# Shaping a minibinder against Ferredoxin-4

An isoleucine set in a cysteine-rich loop was the landmark of this site on Ferredoxin-4 (Ferredoxin IV), from unclassified Candidatus Peregrinibacteria. Beside it lay a helical stretch mixing hydrophobic and charged side chains. The binder was a helical miniprotein of 81 residues. All structures and effects on binding described here came from computation, not experiment.

Target sequence: MPKITNKTTGAGAECAAGVSFREVAQSQNLDIPFGCESGICSTCLIHIRSGAENLNPKTEQEEFTLEAREAGPEVRLGCQCIVNGDIEFEQ

Starting binder: GPEDVKFMKFIIKNMSEIIPTPEEEEKYLRFFKLFKDFREKNLSSDKLKELQELVKGKEELSREELNEVVDAAIKILEEAQ

Backbone model:
């Protein structure tokens, strides 16, 4: 089962492949804030430290928002992420 | 061109710093669609100048200013269609 690990807090959760990152983070109390779900806001911004290939590609709106914030290539908006394998991230 | 990208990035950055209400979110998504269509058609440099004037001299927007700017920008973009 995919495992997502918050390296900032040490918290981790296991999930089924294809599950929304937001749903796992909220249901498993990973302490990640979420605002909108459309990728307009950056409240759920995270840094992927390993396993970026295990996430869906960035959505179109996510790319615009992250580009406007001049975010690095490792950055994702958690609300746009679908988990398909192990990942490690930081807040 | 570079000026439309600069305007878009400024607006999106300010949107990204708030948690929008559902009504604001719908409006912001409409703005984004209209601006994308405007860029693809590239119909009027005068309209781009009107958009730029909305934010001239500002380094950031308050929530109230952002909503006023987006409302005005939607009107300008609808006229460009």
């Amino acid at each position: 089962m995919p495992k997502i690990t918050n390296k900032t807090t040490g918290a981790g959760a296991e999930c089924a492949a294809g599950v929304s990152f937001r749903e796992v983070a909220q249901s498993q109390n990973l302490d990640i804030p979420f605002g909108c779900e459309s990728g307009i806001c950056s409240t759920c911004l995270i840094h992927i430290r390993s396993g970026a290939e295990n996430l869906n590609p960035k959505t179109e709106q996510e790319e615009f928002t992250l580009e406007a914030r001049e975010a690095g290539p490792e950055v994702r908006l958690g609300c746009q992420c679908i988990v398909n394998g192990d990942i490690e991230f930081e807040q | 061109g570079p000026e439309d990208v600069k305007f878009m990035k400024f607006i999106i950055k300010n949107m990204s710093e708030i948690i929008p209400t559902p009504e604001e979110e719908e409006k912001y998504l409409r703005f984004f669609k209209l601006f994308k269509d405007f860029r693809e058609k590239n119909l009027s440099s005068d309209k781009l100048k009107e958009l730029q004037e909305l934010v001239k001299g500002k380094e950031e927007l308050s929530r109230e200013e952002l909503n006023e700017v987006v409302d005005a920008a939607i009107k300008i973009l609808e006229e460009a269609q």

At the outset, the binder's Met15, Tyr28 and Leu29 surrounded that isoleucine, target Ile40. The binder's first helix lay along target Phe64 to Arg69, while its second reached target Ser38 and Glu60. Each variant was made from, and compared with, the best design so far, called the incumbent. Residues below belong to the binder unless marked as the target's.

## 1. Positions 16 and 17

With threonine in place of Ser16 and lysine in place of Glu17, predicted affinity fell. The variant could not be placed reliably on the target. Ser16 had hydrogen-bonded to the backbone of target Ser42 and to target Arg69. Threonine's extra methyl may have crowded that spot, or lysine may have repelled the arginine.

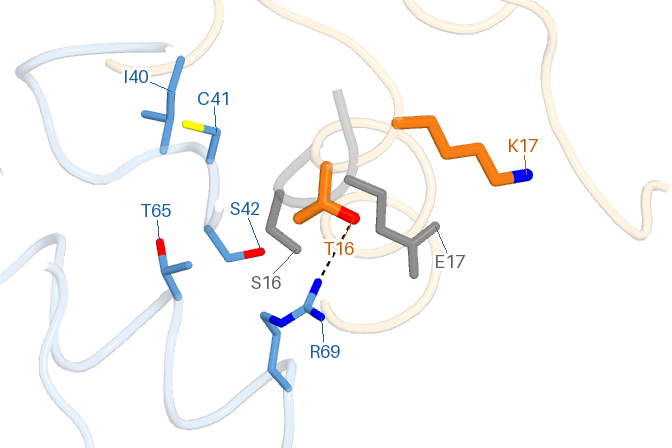
Thr16 and Lys17 near target Cys41, Ser42 and Arg69, with old side chains gray, new ones orange and target residues blue. Here and below, any dashes link polar atoms that lie close in one sampled model; the discussion ignores those that don't recur across predictions.

## 2. Positions 9 and 25

Aspartate in place of both Lys9 and Glu25 left predicted binding about the same. The pose shifted, and position 9 traded its salt bridge with target Glu67 for one with target Arg69, which perhaps compensated. The shorter Asp25 kept the hydrogen bond to target Ser38.

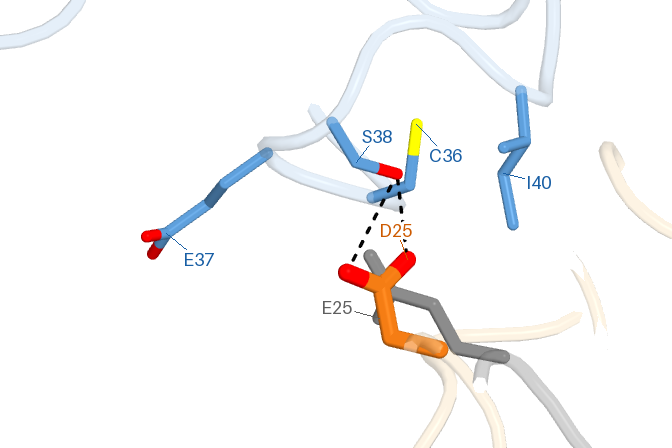
Aspartate in place of Glu25, with target Ser38 and Ile40.

## 3. Positions 12, 25 and 29

With methionine in place of Ile12, leucine in place of Glu25 and alanine in place of Leu29, the modelled interaction suffered. No dependable complex emerged. Ile12 had rested against target Phe64, Thr65 and Ala68, and Leu29 against target Ser38 and Ile40, so disturbed hydrophobic packing was a plausible cause.

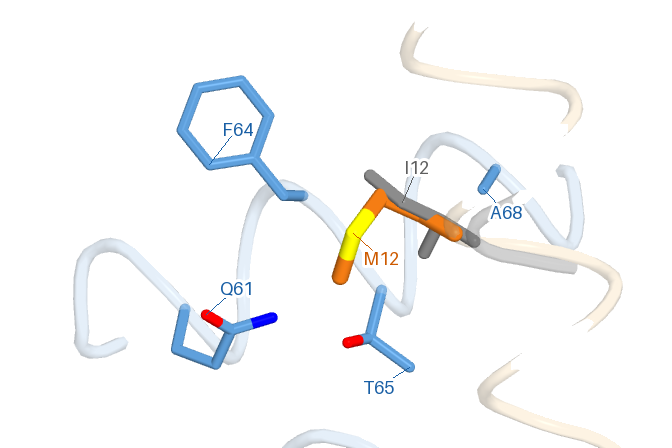
Methionine in place of Ile12, with target Phe64, Thr65 and Ala68.

## 4. Positions 13 and 25

In silico, arginine in place of Lys13 and glutamine in place of Glu25 made little difference to affinity. Gln25 kept the hydrogen bond to target Ser38 and also reached target Ile40, suggesting that this position needed no charge. Arg13 sat near the like charge of target Arg69.

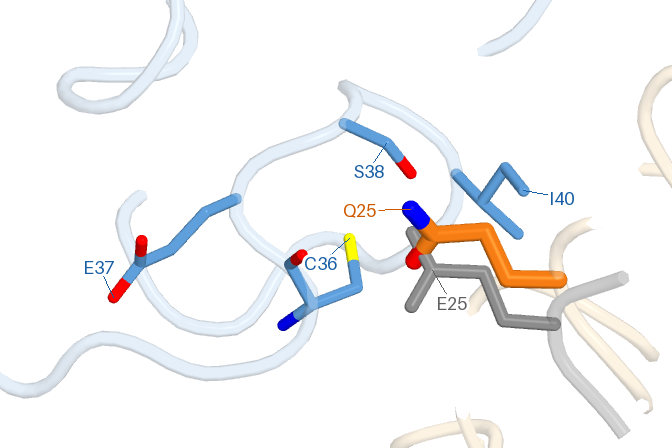
Glutamine in place of Glu25, with target Ser38 and Ile40.

## 5. Positions 19, 25 and 29

With valine in place of Ile19, leucine in place of Glu25 and phenylalanine in place of Leu29, predicted affinity stayed about where it was. Val19 still met target Gly35. Leu25 gave up the hydrogen bond but lay against target Ser38 and Ile40, while Phe29 extended to target Gln61. Phe32 gained contact with target Ile40 as Tyr28 lost it. Added packing may have offset these losses.

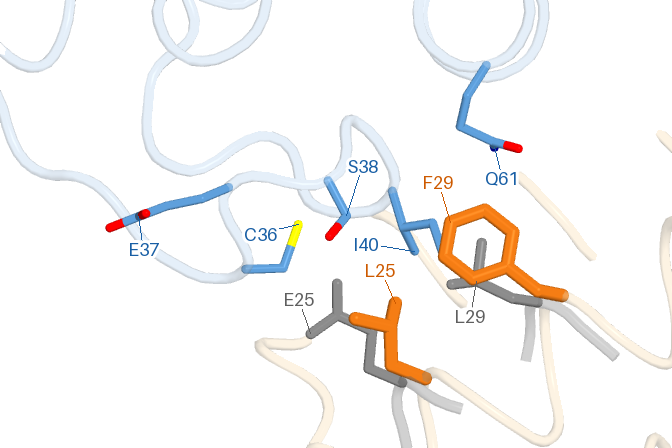
Leu25 and Phe29, with target Ser38, Ile40 and Gln61.

## 6. Positions 19, 25 and 36

When serine in place of Ile19, threonine in place of Glu25 and tyrosine in place of Lys36 were introduced, predicted binding weakened. The binder's placement became uncertain. The edits removed a hydrophobic side chain from target Gly35 and the charge that had paired with target Glu60, and either could have mattered.

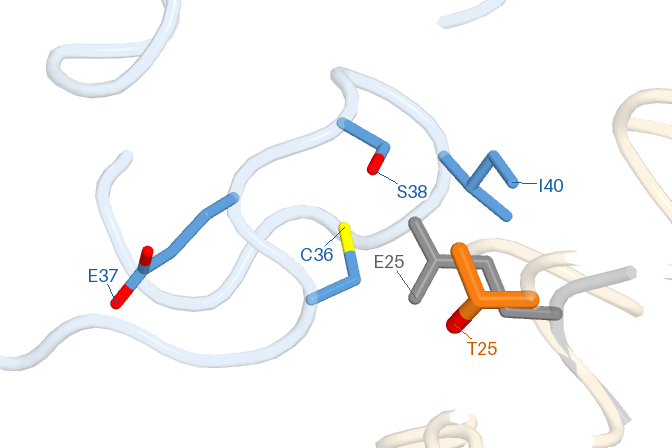
Threonine in place of Glu25, with target Ser38 and Ile40.

## 7. Positions 8, 17 and 25

For the variant with alanine in place of both Met8 and Glu17, and lysine in place of Glu25, computed affinity fell. No trustworthy pose was found. Met8 and Glu17 had only grazed target Phe64 and Arg69, respectively. Lysine may have suited target Ser38 poorly, but its effect was not isolated.

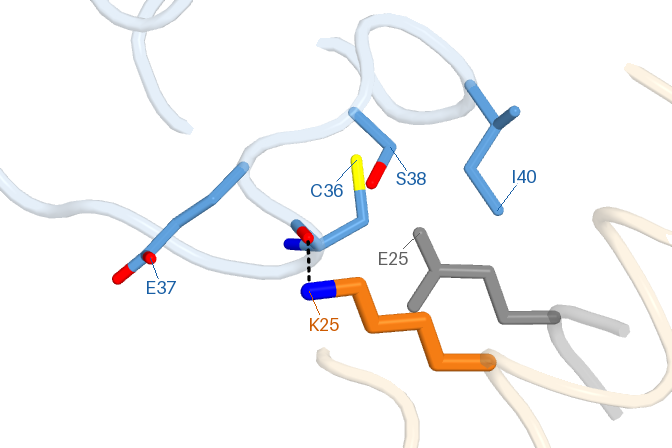
Lysine in place of Glu25, with target Glu37, Ser38 and Ile40.

## 8. Positions 8 and 32

Tyrosine in place of Met8 and methionine in place of Phe32 strengthened predicted binding. Both old side chains had been marginal at the interface. Tyr8 now lay against target Phe64, which Ile12 released, and Met32 settled against target Ile40 and Gln61, perhaps fitting where a rigid ring could not. This variant became the incumbent.

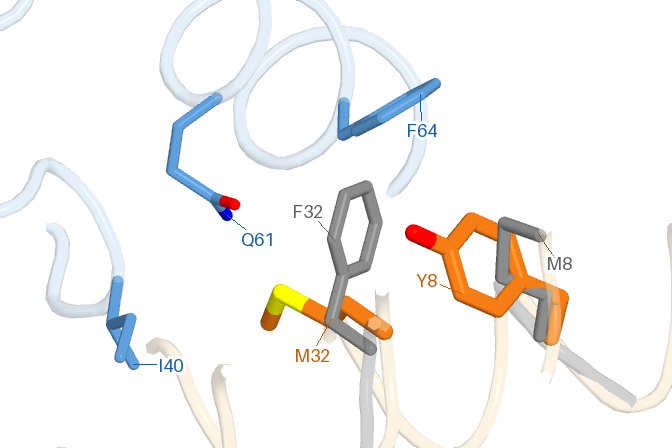
Met32 and Tyr8, with target Ile40, Gln61 and Phe64.

## 9. Positions 29 and 32

With glycine in place of Leu29 and tyrosine in place of Met32, the predicted interaction suffered. Gly29 scarcely reached target Ile40, and Tyr32 contacted target Gln61 and Phe64 instead of that isoleucine. A new hydrogen bond from Tyr8 to target Glu67 apparently could not make up for this. Glycine also tends to destabilize helices.

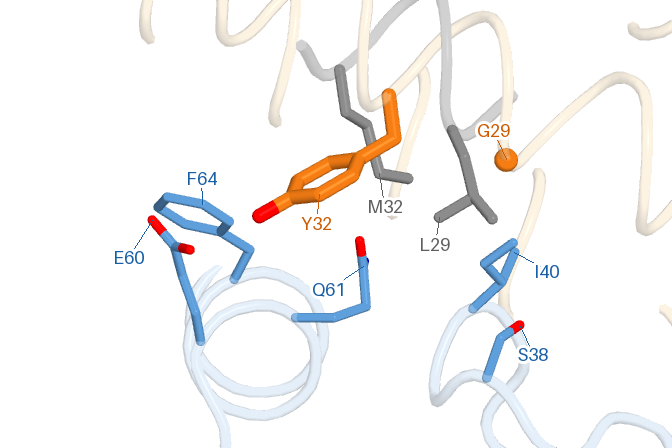
Tyr32 and Gly29, with target Ile40, Gln61 and Phe64.

## 10. Positions 13, 18 and 25

In silico, arginine in place of Lys13, glutamine in place of Ile18 and aspartate in place of Glu25 lowered affinity. Positions 13 and 18 stayed peripheral, while Asp25 kept its hydrogen bond to target Ser38 but lost its packing there. Arg13 and Asp25 had each appeared in a neutral variant, so the contacts offered no clear explanation.

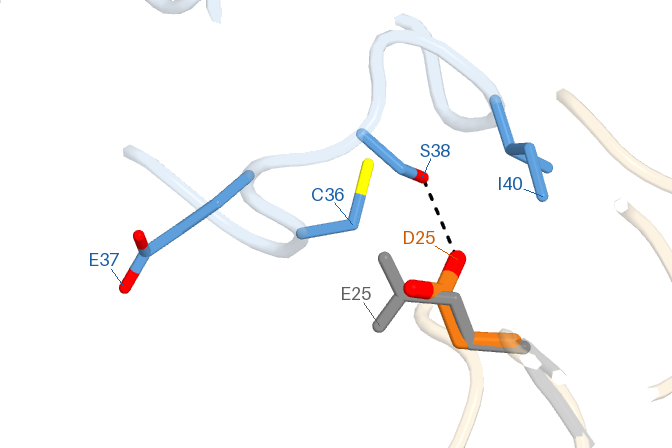
Aspartate in place of Glu25, with target Ser38 and Ile40.

## 11. Positions 8, 18 and 50

With leucine in place of Tyr8, tyrosine in place of Ile18 and lysine in place of Glu50, predicted affinity rose. Leu8 only brushed target Phe64, Tyr18 remained marginal at target Cys41, and Lys50, in the third helix, made no lasting contact. The gain may have been indirect, since Ile12 returned to target Phe64 and Met15 met target Ile40. All three edits were carried forward.

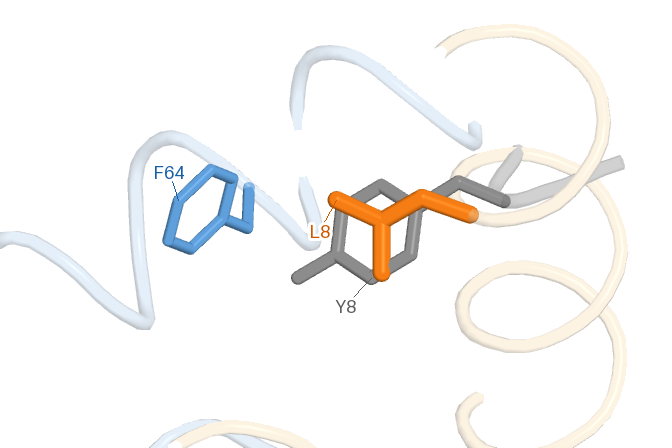
Leucine in place of Tyr8, with target Phe64.

## 12. Positions 13 and 19

When histidine in place of Lys13 and threonine in place of Ile19 were introduced, modelled binding weakened. Lys13 had lain against target Ala68 and Arg69 despite the like charge, whereas His13 lost touch. The smaller, more polar Thr19 hardly reached target Gly35. Ile12 and Met15 also lost hydrophobic contacts, which probably outweighed a new salt bridge between Lys9 and target Glu70.

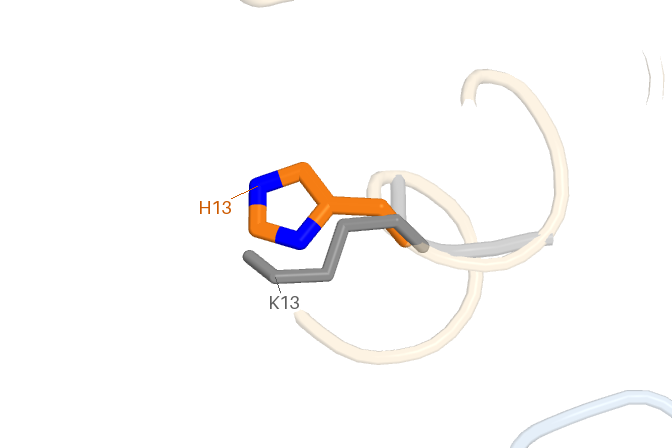
Histidine in place of Lys13, with the old binder overlaid on the new pose and no target residue close enough to draw.

## 13. Positions 28 and 29

For the variant with histidine in place of Tyr28 and glutamine in place of Leu29, predicted affinity fell sharply. No reliable bound arrangement remained. Both old side chains had covered target Ile40, and more polar replacements probably made poor partners for its hydrocarbon surface.

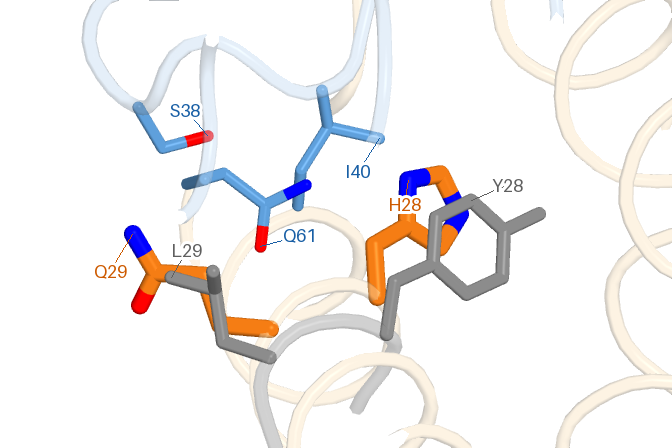
Gln29 and His28, with target Ser38, Ile40 and Gln61.

## 14. Positions 54 and 68

Lysine in place of both Leu54 and Glu68 greatly strengthened predicted binding. Neither position, in the third and fourth helices, held a steady target contact before or after. Elsewhere, Glu25 gained contact with target Ile40, Leu29 with target Gln61 and Phe35 with target Phe64, while Ile12 left target Phe64 and Thr65. The bundle may have settled differently, or added positive charge may have suited the acidic target, but the contacts did not establish a cause. This variant became the incumbent.

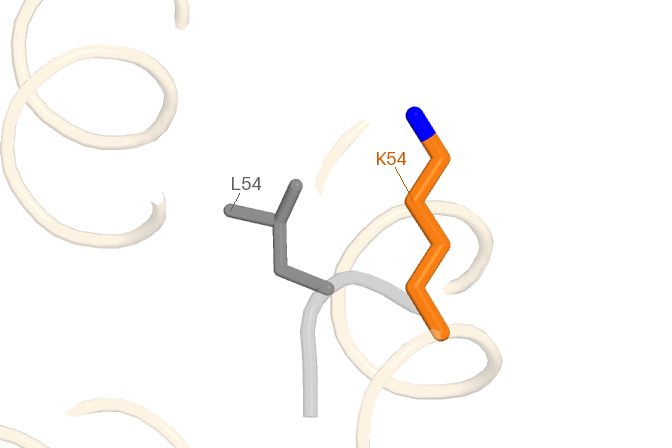
Lysine in place of Leu54, with the old binder overlaid on the new pose and no target residue close enough to draw.

## 15. Positions 60 and 80

With arginine in place of the binder's own Glu60 and leucine in place of Ala80, the modelled interaction was essentially unaffected. Both positions stayed out of steady contact with the target. Added positive charge away from the interface thus did not guarantee a gain.

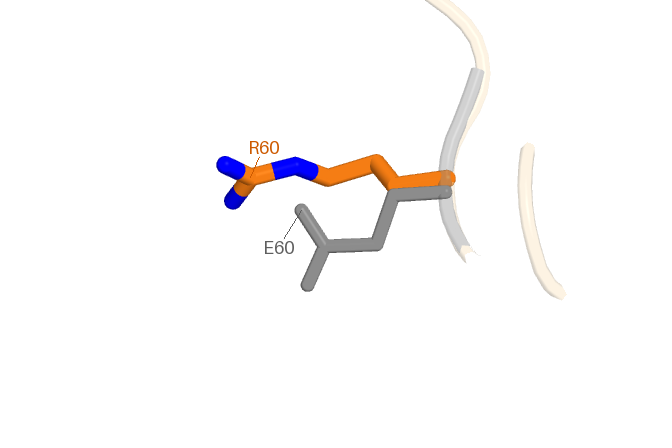
Arginine in place of binder Glu60, with no target residue close enough to draw.

## 16. Positions 20, 29 and 36

In silico, leucine in place of Pro20, phenylalanine in place of Leu29 and glutamate in place of Lys36 lowered affinity steeply. Leu20 lost target Cys36, and Phe29 lost target Gln61. Glu36 gave up both the salt bridge to target Glu60 and contact with target Phe64, and the bridge from Arg39 to target Glu67 vanished too. Charge reversal beside an acidic helix was a likely contributor, especially as Phe29 had been tolerated in an earlier combination.

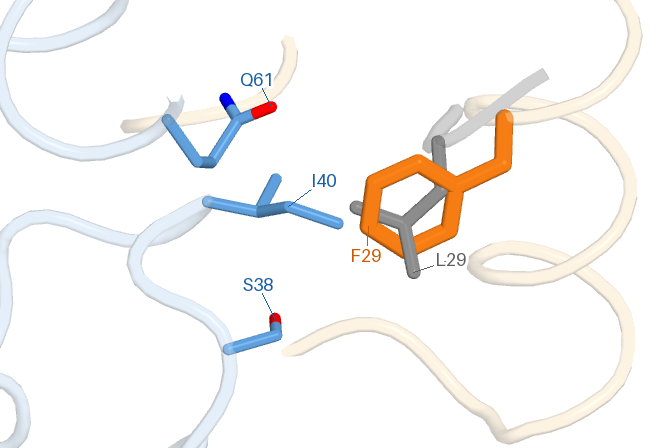
Phenylalanine in place of Leu29, with target Ser38, Ile40 and Gln61.

## What the target wanted

The best design was variant 14, predicted to bind far better than the start, with a confidently modelled interface. It carried Leu8, Tyr18, Met32, Lys50, Lys54 and Lys68.

Final binder: GPEDVKFLKFIIKNMSEYIPTPEEEEKYLRFMKLFKDFREKNLSSDKLKKLQEKVKGKEELSREELNKVVDAAIKILEEAQ

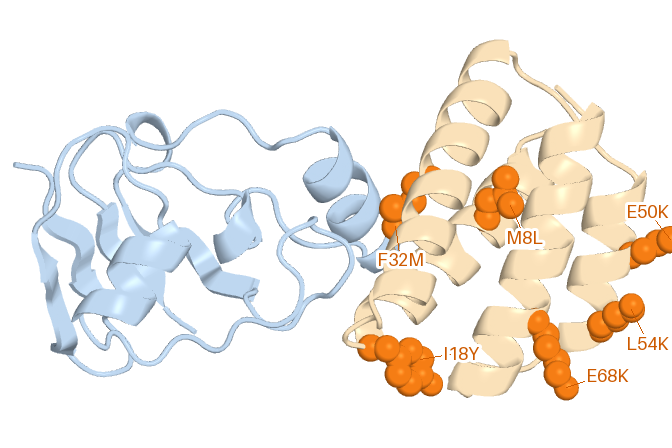
The final complex, with the target pale blue, the binder pale orange and side chains that differ from the start as orange spheres.

The predictions favored hydrophobic cover for target Ile40, supplied by Pro20, Tyr28, Leu29 and the flexible Met32. Ile19 against target Gly35, Ile12 and Lys13 against target Ala68, and Phe35 against target Phe64 extended that packing.

Around it, the favored design kept a small Ser16 hydrogen-bonded to target Ser42 and Arg69, and complementary charges: Lys9 and Arg39 for target Glu67, Lys36 for target Glu60, and Glu17 for target Arg69. Position 25, facing target Ser38, was more permissive, with glutamine and leucine each appearing in a neutral variant.

Since edits always came in groups, the cautions apply to combinations. The predictions disfavored those that put tiny or polar residues at position 29, made position 19 polar, replaced Ser16 or Glu17, or removed the positive charge at position 36.